The target is a bacterial Hsp20/alpha crystallin family protein.

Target sequence: MARREIEELYWVAGDLATLAGELAIRRPRLASSREWEPRVDLIEEAHRFLLKAELAGVRSEDLSLQYNPENHAVVLRGTRLDGFEDLDPTGVHQLEISAGEFSRSIRLPDASIDPSGIRAQFRNGMLFVMVPKMSRVKVTRTLALNPF

Starting nanobody, numbered sequentially along the chain: QVQLVESGGGVVQPGRSLRLSCAASGSLSSFGLMGWYRQAPGKQRELVASIYNSGGGTNYADSVKGRFTISRDNSKNTMYLQMNSLKPEDTAVYYCYALDKNFWIAINGGNNQYWGQGTQVTVSS

Modelled complex:
Amino acid sequence: MARREIEELYWVAGDLATLAGELAIRRPRLASSREWEPRVDLIEEAHRFLLKAELAGVRSEDLSLQYNPENHAVVLRGTRLDGFEDLDPTGVHQLEISAGEFSRSIRLPDASIDPSGIRAQFRNGMLFVMVPKMSRVKVTRTLALNPF
Amino acid sequence: QVQLVESGGGVVQPGRSLRLSCAASGSLSSFGLMGWYRQAPGKQRELVASIYNSGGGTNYADSVKGRFTISRDNSKNTMYLQMNSLKPEDTAVYYCYALDKNFWIAINGGNNQYWGQGTQVTVSS
């Protein structure tokens, strides 16, 4: 059963309870699954920007990451599968986890960057994007700029 | 596949000037950003100057501000680096660099980042 069909069942059940007038049934929370935006942190350090995006359940092959020089922005796109394709539910009592296509564009602050040094790691559902600034001194040691 | 070819390198005395050229095999308008990097022996490659396609904004490393000027000529599909008041510290291989309007970052395997072969600039007395 597709996520949209599950969401429609939720709305129908809520409408029936309202029309009955006698049911004090608490409505479950329902998140939209059409296009969602991942939560993102953007931290500035002396020599770089660090972007951290919450993408639990996203496979790396379903994730697209770009830098757009025209907008000076990091762009995340992709799809989170909901895992409901093989289910045959008889009811839905809570459905809050957003699934489906996602997109987020994060404009960097107006510091100059070194695009050749942009690196990204995706681990444990967390995306890290390291964007070096245009610096007079770069870290010359091969220290991992991996926060984890 | 886009190709970038540098020219204009050479050996010069301190205080002199050189102009580097970077010819592109395609239209410069397809790039979101172009720039010049340099790598001196034993040092990491550094971004020296960059120029954005939209708005034409330029950026320079502090070590070259006021001495170097990046520019481009879309009719010739060529980017330039005018290097004035050259110092021995400017000795390096200079690389032309271009970035498509949508630069793909490694995790999904896209590649729209281009490098030239490099041209040697040597500043010595």

All structures and binding outcomes here are computed, not measured.

Q: Binder Gln113, in CDR3, only grazes target Ser116. What does Q113I do?

A: Predicted affinity rises, and the mutant becomes the working design. Ile113 packs against Pro115 and Ser116 in a target helix. A branched hydrocarbon probably suits the proline ring better than an amide does, although a few neighbouring contacts are lost.

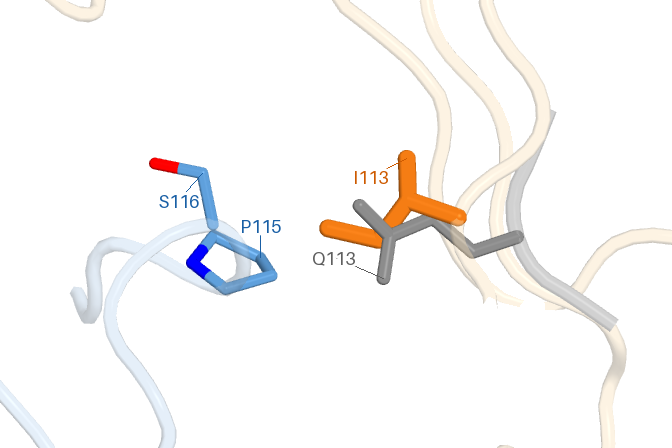
Q113I beside target Pro115 and Ser116, with the old side chain gray, the new one orange and target residues blue. Dashes in these pictures mark polar contacts in a single prediction; a bond that most other predictions lack is treated as absent in the text.

Q: Binder Ile107, in CDR3, rests on target strand residues Leu63 and Phe122. How does I107W fare?

A: It is predicted to be strongly deleterious. The tryptophan reaches further, to target Ala120, Gln121 and Leu127, but binder Ile105 loses its packing on target Gln66 and Tyr67. The large ring may disturb its neighbour's fit.

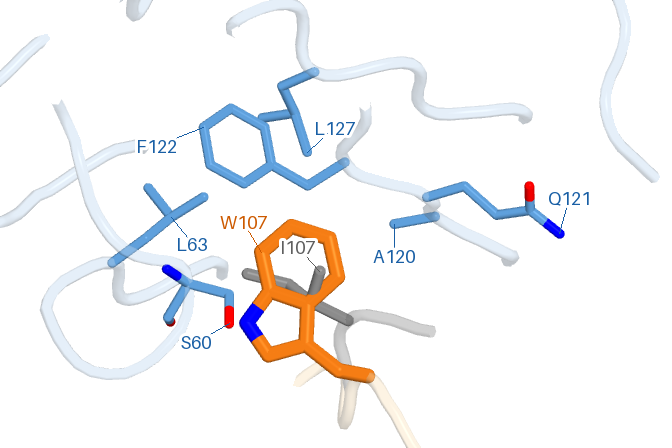
I107W with target Leu63, Ala120, Gln121, Phe122 and Leu127.

Q: Binder Ile113 covers target Pro115 and Ser116. What about I113W?

A: Predicted affinity falls. Trp113 hydrogen-bonds to the target Ser116 backbone but leaves Pro115. The pose shifts, and binder Tyr37 loses some contacts with target Asp114 and Ser116. This site seems to prefer a compact hydrophobic group.

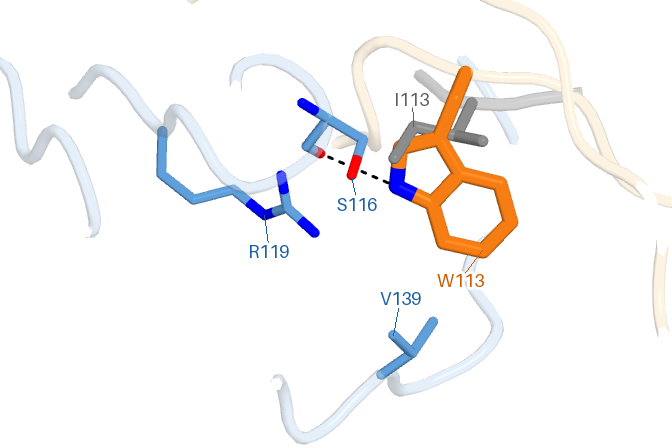
I113W near target Ser116, Arg119 and Val139, with the old binder laid onto the new pose.

Q: Binder Leu33, in CDR1, touches target Pro69, while CDR3 Asn108 shares a backbone hydrogen bond with target Ala120. What follows from L33R/N108K?

A: The pair is predicted to destabilize the complex greatly, and no reliable binding arrangement emerges. Long, charged side chains may fit poorly here, but either mutation could be responsible.

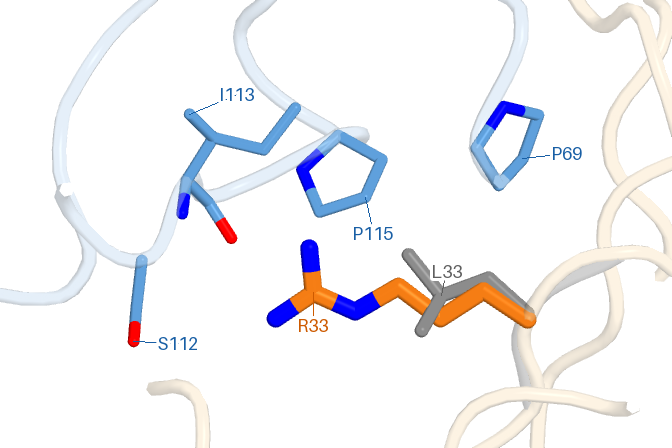
L33R laid onto the earlier pose, near target Pro69, Ser112, Ile113 and Pro115.

Q: Binder Ile105, in CDR3, pairs its backbone with target Leu65 and packs against Leu65, Gln66, Tyr67 and Ile118. Binder Ile107 contacts target Leu63 and Phe122. How does I105H/I107L compare?

A: Predicted affinity drops sharply, and the binder's placement becomes uncertain. Isoleucine favors an extended backbone and suits this hydrophobic strand edge, so histidine's polarity or leucine's different branching could be the cause.

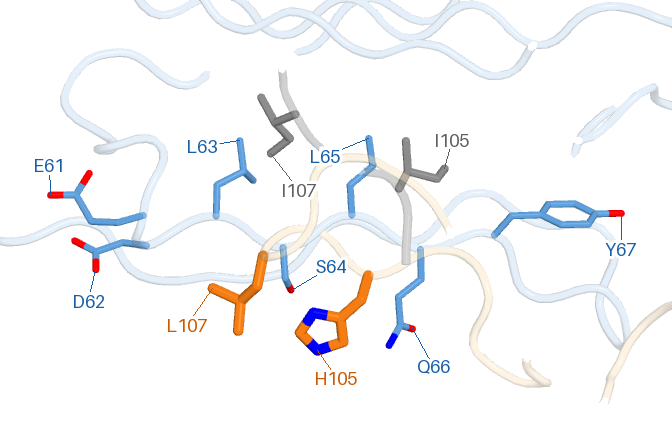
I105H/I107L laid onto the earlier pose, beside target Glu61 through Tyr67.

Q: Binder Lys101, in CDR3, brushes target Tyr67, Asn68 and Pro69, and binder Ile113 sits on target Pro115 and Ser116. What does K101A/I113W do?

A: This mutant is predicted to be highly deleterious and cannot be placed with confidence. I113W alone was less damaging, which suggests that losing the lysine adds harm, at least in this combination.

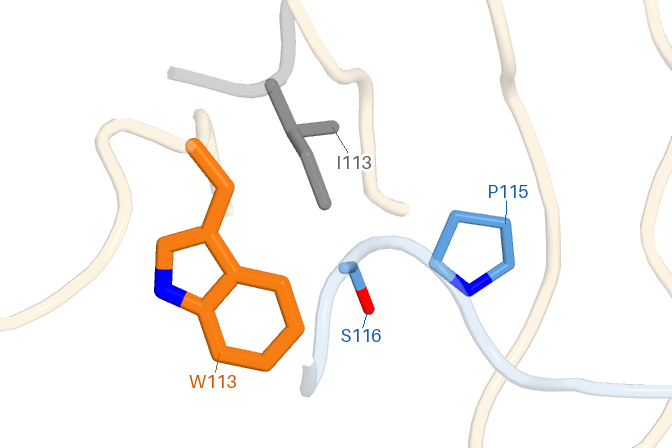
I113W with target Pro115 and Ser116.

Q: Binder Ile105 lies along target Leu65 to Tyr67 and reaches Ile118. What happens with I105T alone?

A: Predicted affinity falls steeply, leaving no dependable model of the complex. Threonine keeps the branching but is smaller and polar. Together with the histidine mutant, this suggests that the site needs hydrophobic bulk.

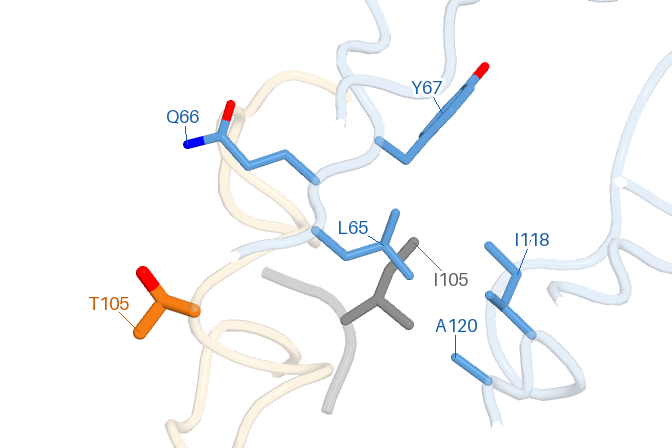
I105T laid onto the earlier pose, with target Leu65, Gln66, Tyr67, Ile118 and Ala120.

Q: Binder Phe103, in CDR3, meets target Tyr67 through both packing and backbone hydrogen bonding. What is the effect of F103Y?

A: It is predicted to destabilize the complex. Both interactions survive, but binder Tyr52 loses its hydrogen bond to target Tyr67. The added hydroxyl may be awkward in nonpolar surroundings, though the contacts explain this only partly.

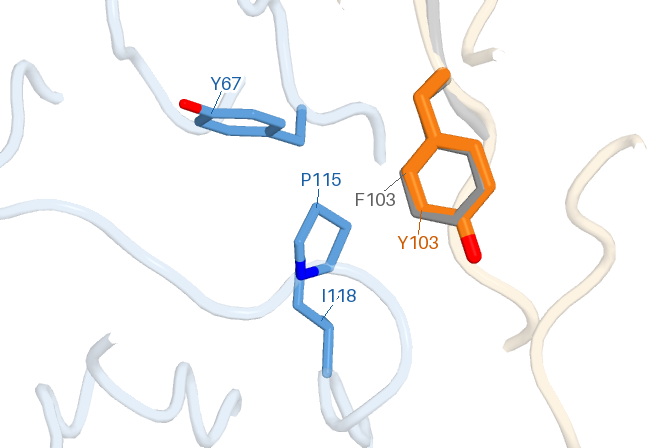
F103Y with target Tyr67, Pro115 and Ile118.

Q: Binder Leu33 leans on target Pro69, in a loop. How does L33I fare?

A: The mutation is predicted to be beneficial and joins Q113I in the working design. The pose shifts, bringing binder Ile33 and Tyr52 onto target Pro115, and binder Tyr97 and Leu99 onto target Ser116, while binder Tyr37 gives up contacts. The new branching may seat the binder better against the helix.

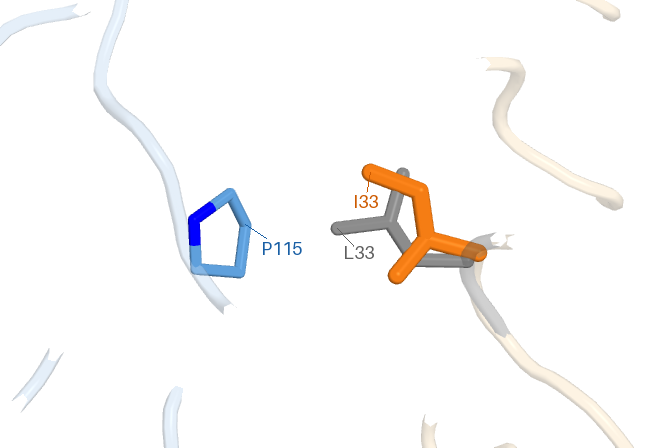
L33I beside target Pro115, with the old binder laid onto the new pose.

Q: In CDR3, binder Asn102 makes a hydrogen bond involving backbone with target Gln66, and binder Gly109 skims target Ala120. What comes of N102D/G109S?

A: A large loss of affinity is predicted, with no trustworthy binding geometry. The new charge or the loss of glycine's flexibility might upset the loop, but the two effects cannot be separated.

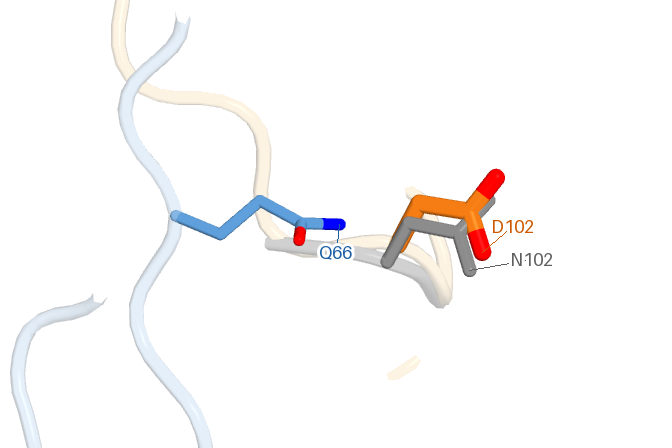
N102D beside target Gln66.

Q: Binder Tyr97, at the base of CDR3, touches target Ser116. Binder Asn108 hydrogen-bonds to the backbone of target Ala120 and Phe122 and packs on Gln121 and Phe122. What about Y97T/N108L?

A: The mutant is predicted to be severely deleterious. Neither new residue keeps a consistent target contact, and the pose moves. Leucine lacks asparagine's hydrogen-bonding amide, which may loosen the hold on this strand, though removing the tyrosine ring could also matter.

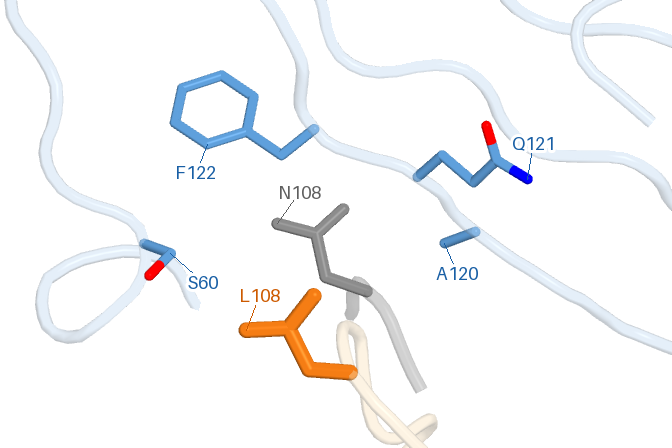
N108L with target Ser60, Ala120, Gln121 and Phe122.

Q: In CDR3, binder Leu99 packs against target Pro115 and Ser116, and binder Trp104 against target Gln66. What does L99I/W104K do?

A: The pair is predicted to stabilize the complex, and both mutations enter the working design. Ile99 keeps Pro115, while Lys104 only brushes target Leu65 and Gln66. Binder Tyr37 regains contacts with target Asp114 and Ser116, and binder Ile33 returns from target Pro115 to Pro69. The large ring at 104 appears dispensable, but neither mutation can be credited alone.

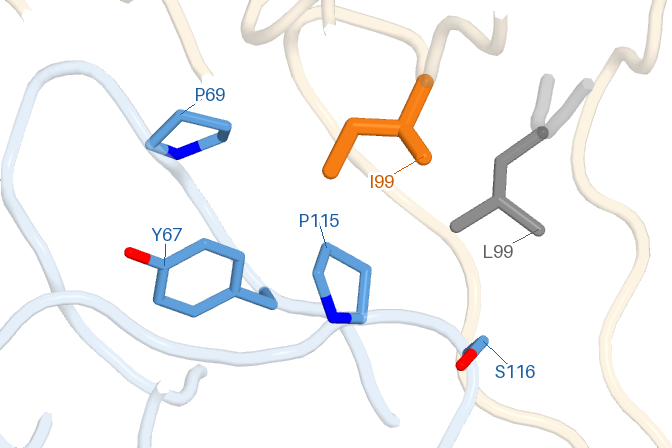
L99I with target Tyr67, Pro69, Pro115 and Ser116.

Q: Binder Phe31, in CDR1, has no lasting contact with the target. What is the effect of F31L?

A: It is predicted to be neutral and is not kept. Leucine also stays clear of the target, which probably explains the lack of effect.

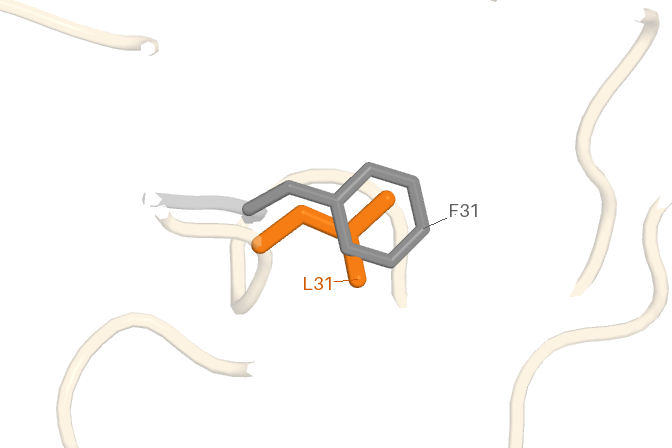
F31L, with no target residue near enough to draw.

Q: Binder Ala106, in CDR3, lightly touches target Ala120. How does A106K compare?

A: Predicted affinity falls. Lysine makes the same faint contact, and binder framework residue Trp115 loses its packing on target Ser116. The contacts offer no clear cause.

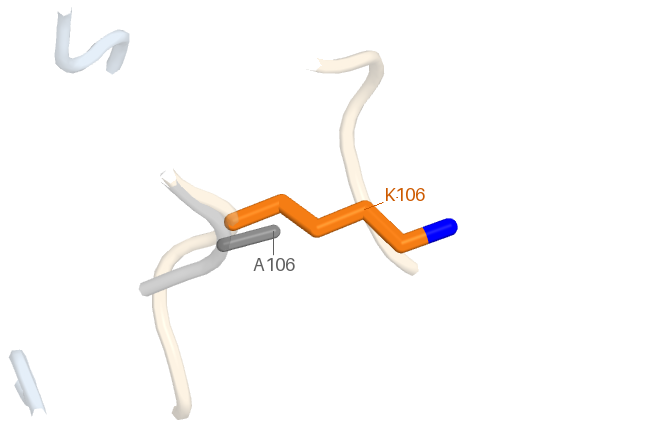
A106K, with no target residue near enough to draw.

Q: Binder Gly57, in CDR2, makes no persistent target contact. What happens with G57K?

A: Predicted affinity is essentially unchanged, so the working design keeps glycine. The lysine finds no steady partner and presumably remains in solvent.

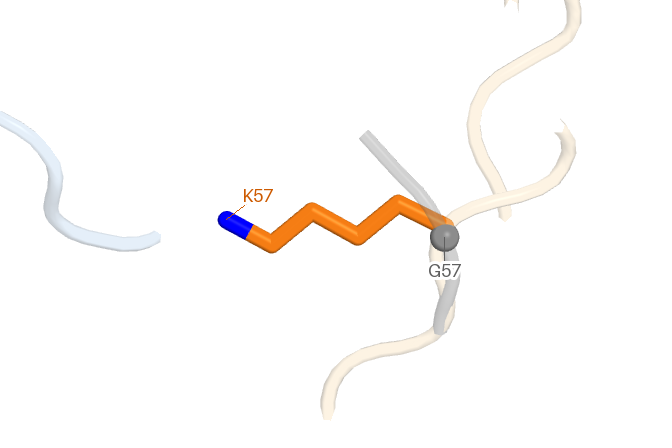
G57K, with no target residue near enough to draw.

Q: Binder Tyr52, in CDR2, rests on target Pro69. Binder Phe103 pairs its backbone with target Tyr67 and packs on Tyr67 and Ile118. What does Y52L/F103N do?

A: It is predicted to destabilize the complex markedly. Leu52 still reaches Pro69, but Asn103 loses both packing and backbone pairing and merely grazes target Gln66. New backbone bonds elsewhere in CDR3 apparently do not compensate. The lost phenyl ring is the likelier cause, although Y52L is not tested alone.

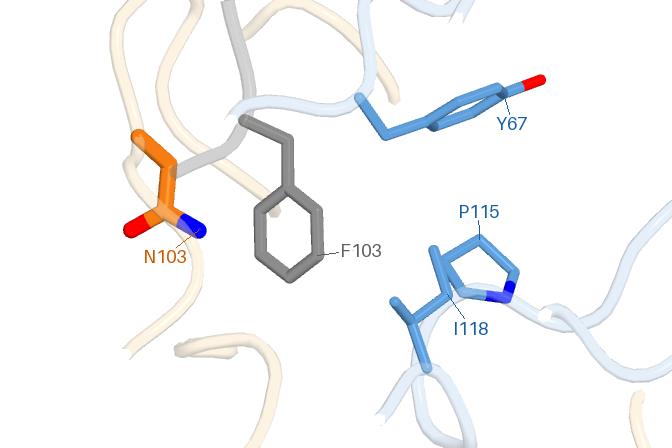
F103N with target Tyr67, Pro115 and Ile118.

The best design overall carries L33I/L99I/W104K/Q113I and is predicted to bind far better than the starting nanobody, with a confidently modelled interface.

Final sequence: QVQLVESGGGVVQPGRSLRLSCAASGSLSSFGIMGWYRQAPGKQRELVASIYNSGGGTNYADSVKGRFTISRDNSKNTMYLQMNSLKPEDTAVYYCYAIDKNFKIAINGGNNIYWGQGTQVTVSS

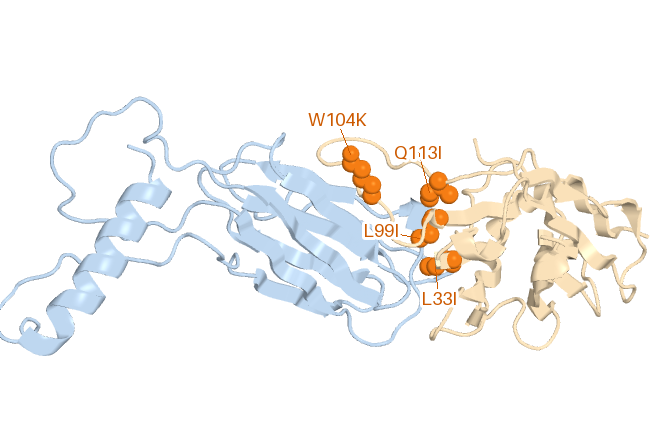
The whole final complex, with the target pale blue, the binder pale orange and the changed side chains as orange spheres.

The predictions favor a CDR3 that hydrogen-bonds along two target strands and covers the hydrophobic residues between them. Binder Phe103 and Ile105 pair with the backbone of target Tyr67 and Leu65, and their nonpolar side chains reach target Ile118. Binder Ile107 fits against target Leu63, Leu65 and Phe122. On the other strand, binder Asn108 and Asn111 bond to the backbone of target Ala120, Phe122 and Ile118. Asparagine looks worth keeping at 108, though it was replaced only in double mutants.

Around the target's prolines, the predictions favor compact, branched hydrophobic groups: binder Ile113 and Ile99 on Pro115, and binder Ile33 on Pro69. Binder Tyr37 and Asn59 add hydrogen bonds to target Asp114, Ser116 and Ser112.

They disfavor tryptophan at binder positions 107 and 113, added polarity at 103 and 105, and lysine at 106. Lysine is accommodated at 104 alongside Ile99, and the changes tried at 31 and 57, away from the target, make little predicted difference.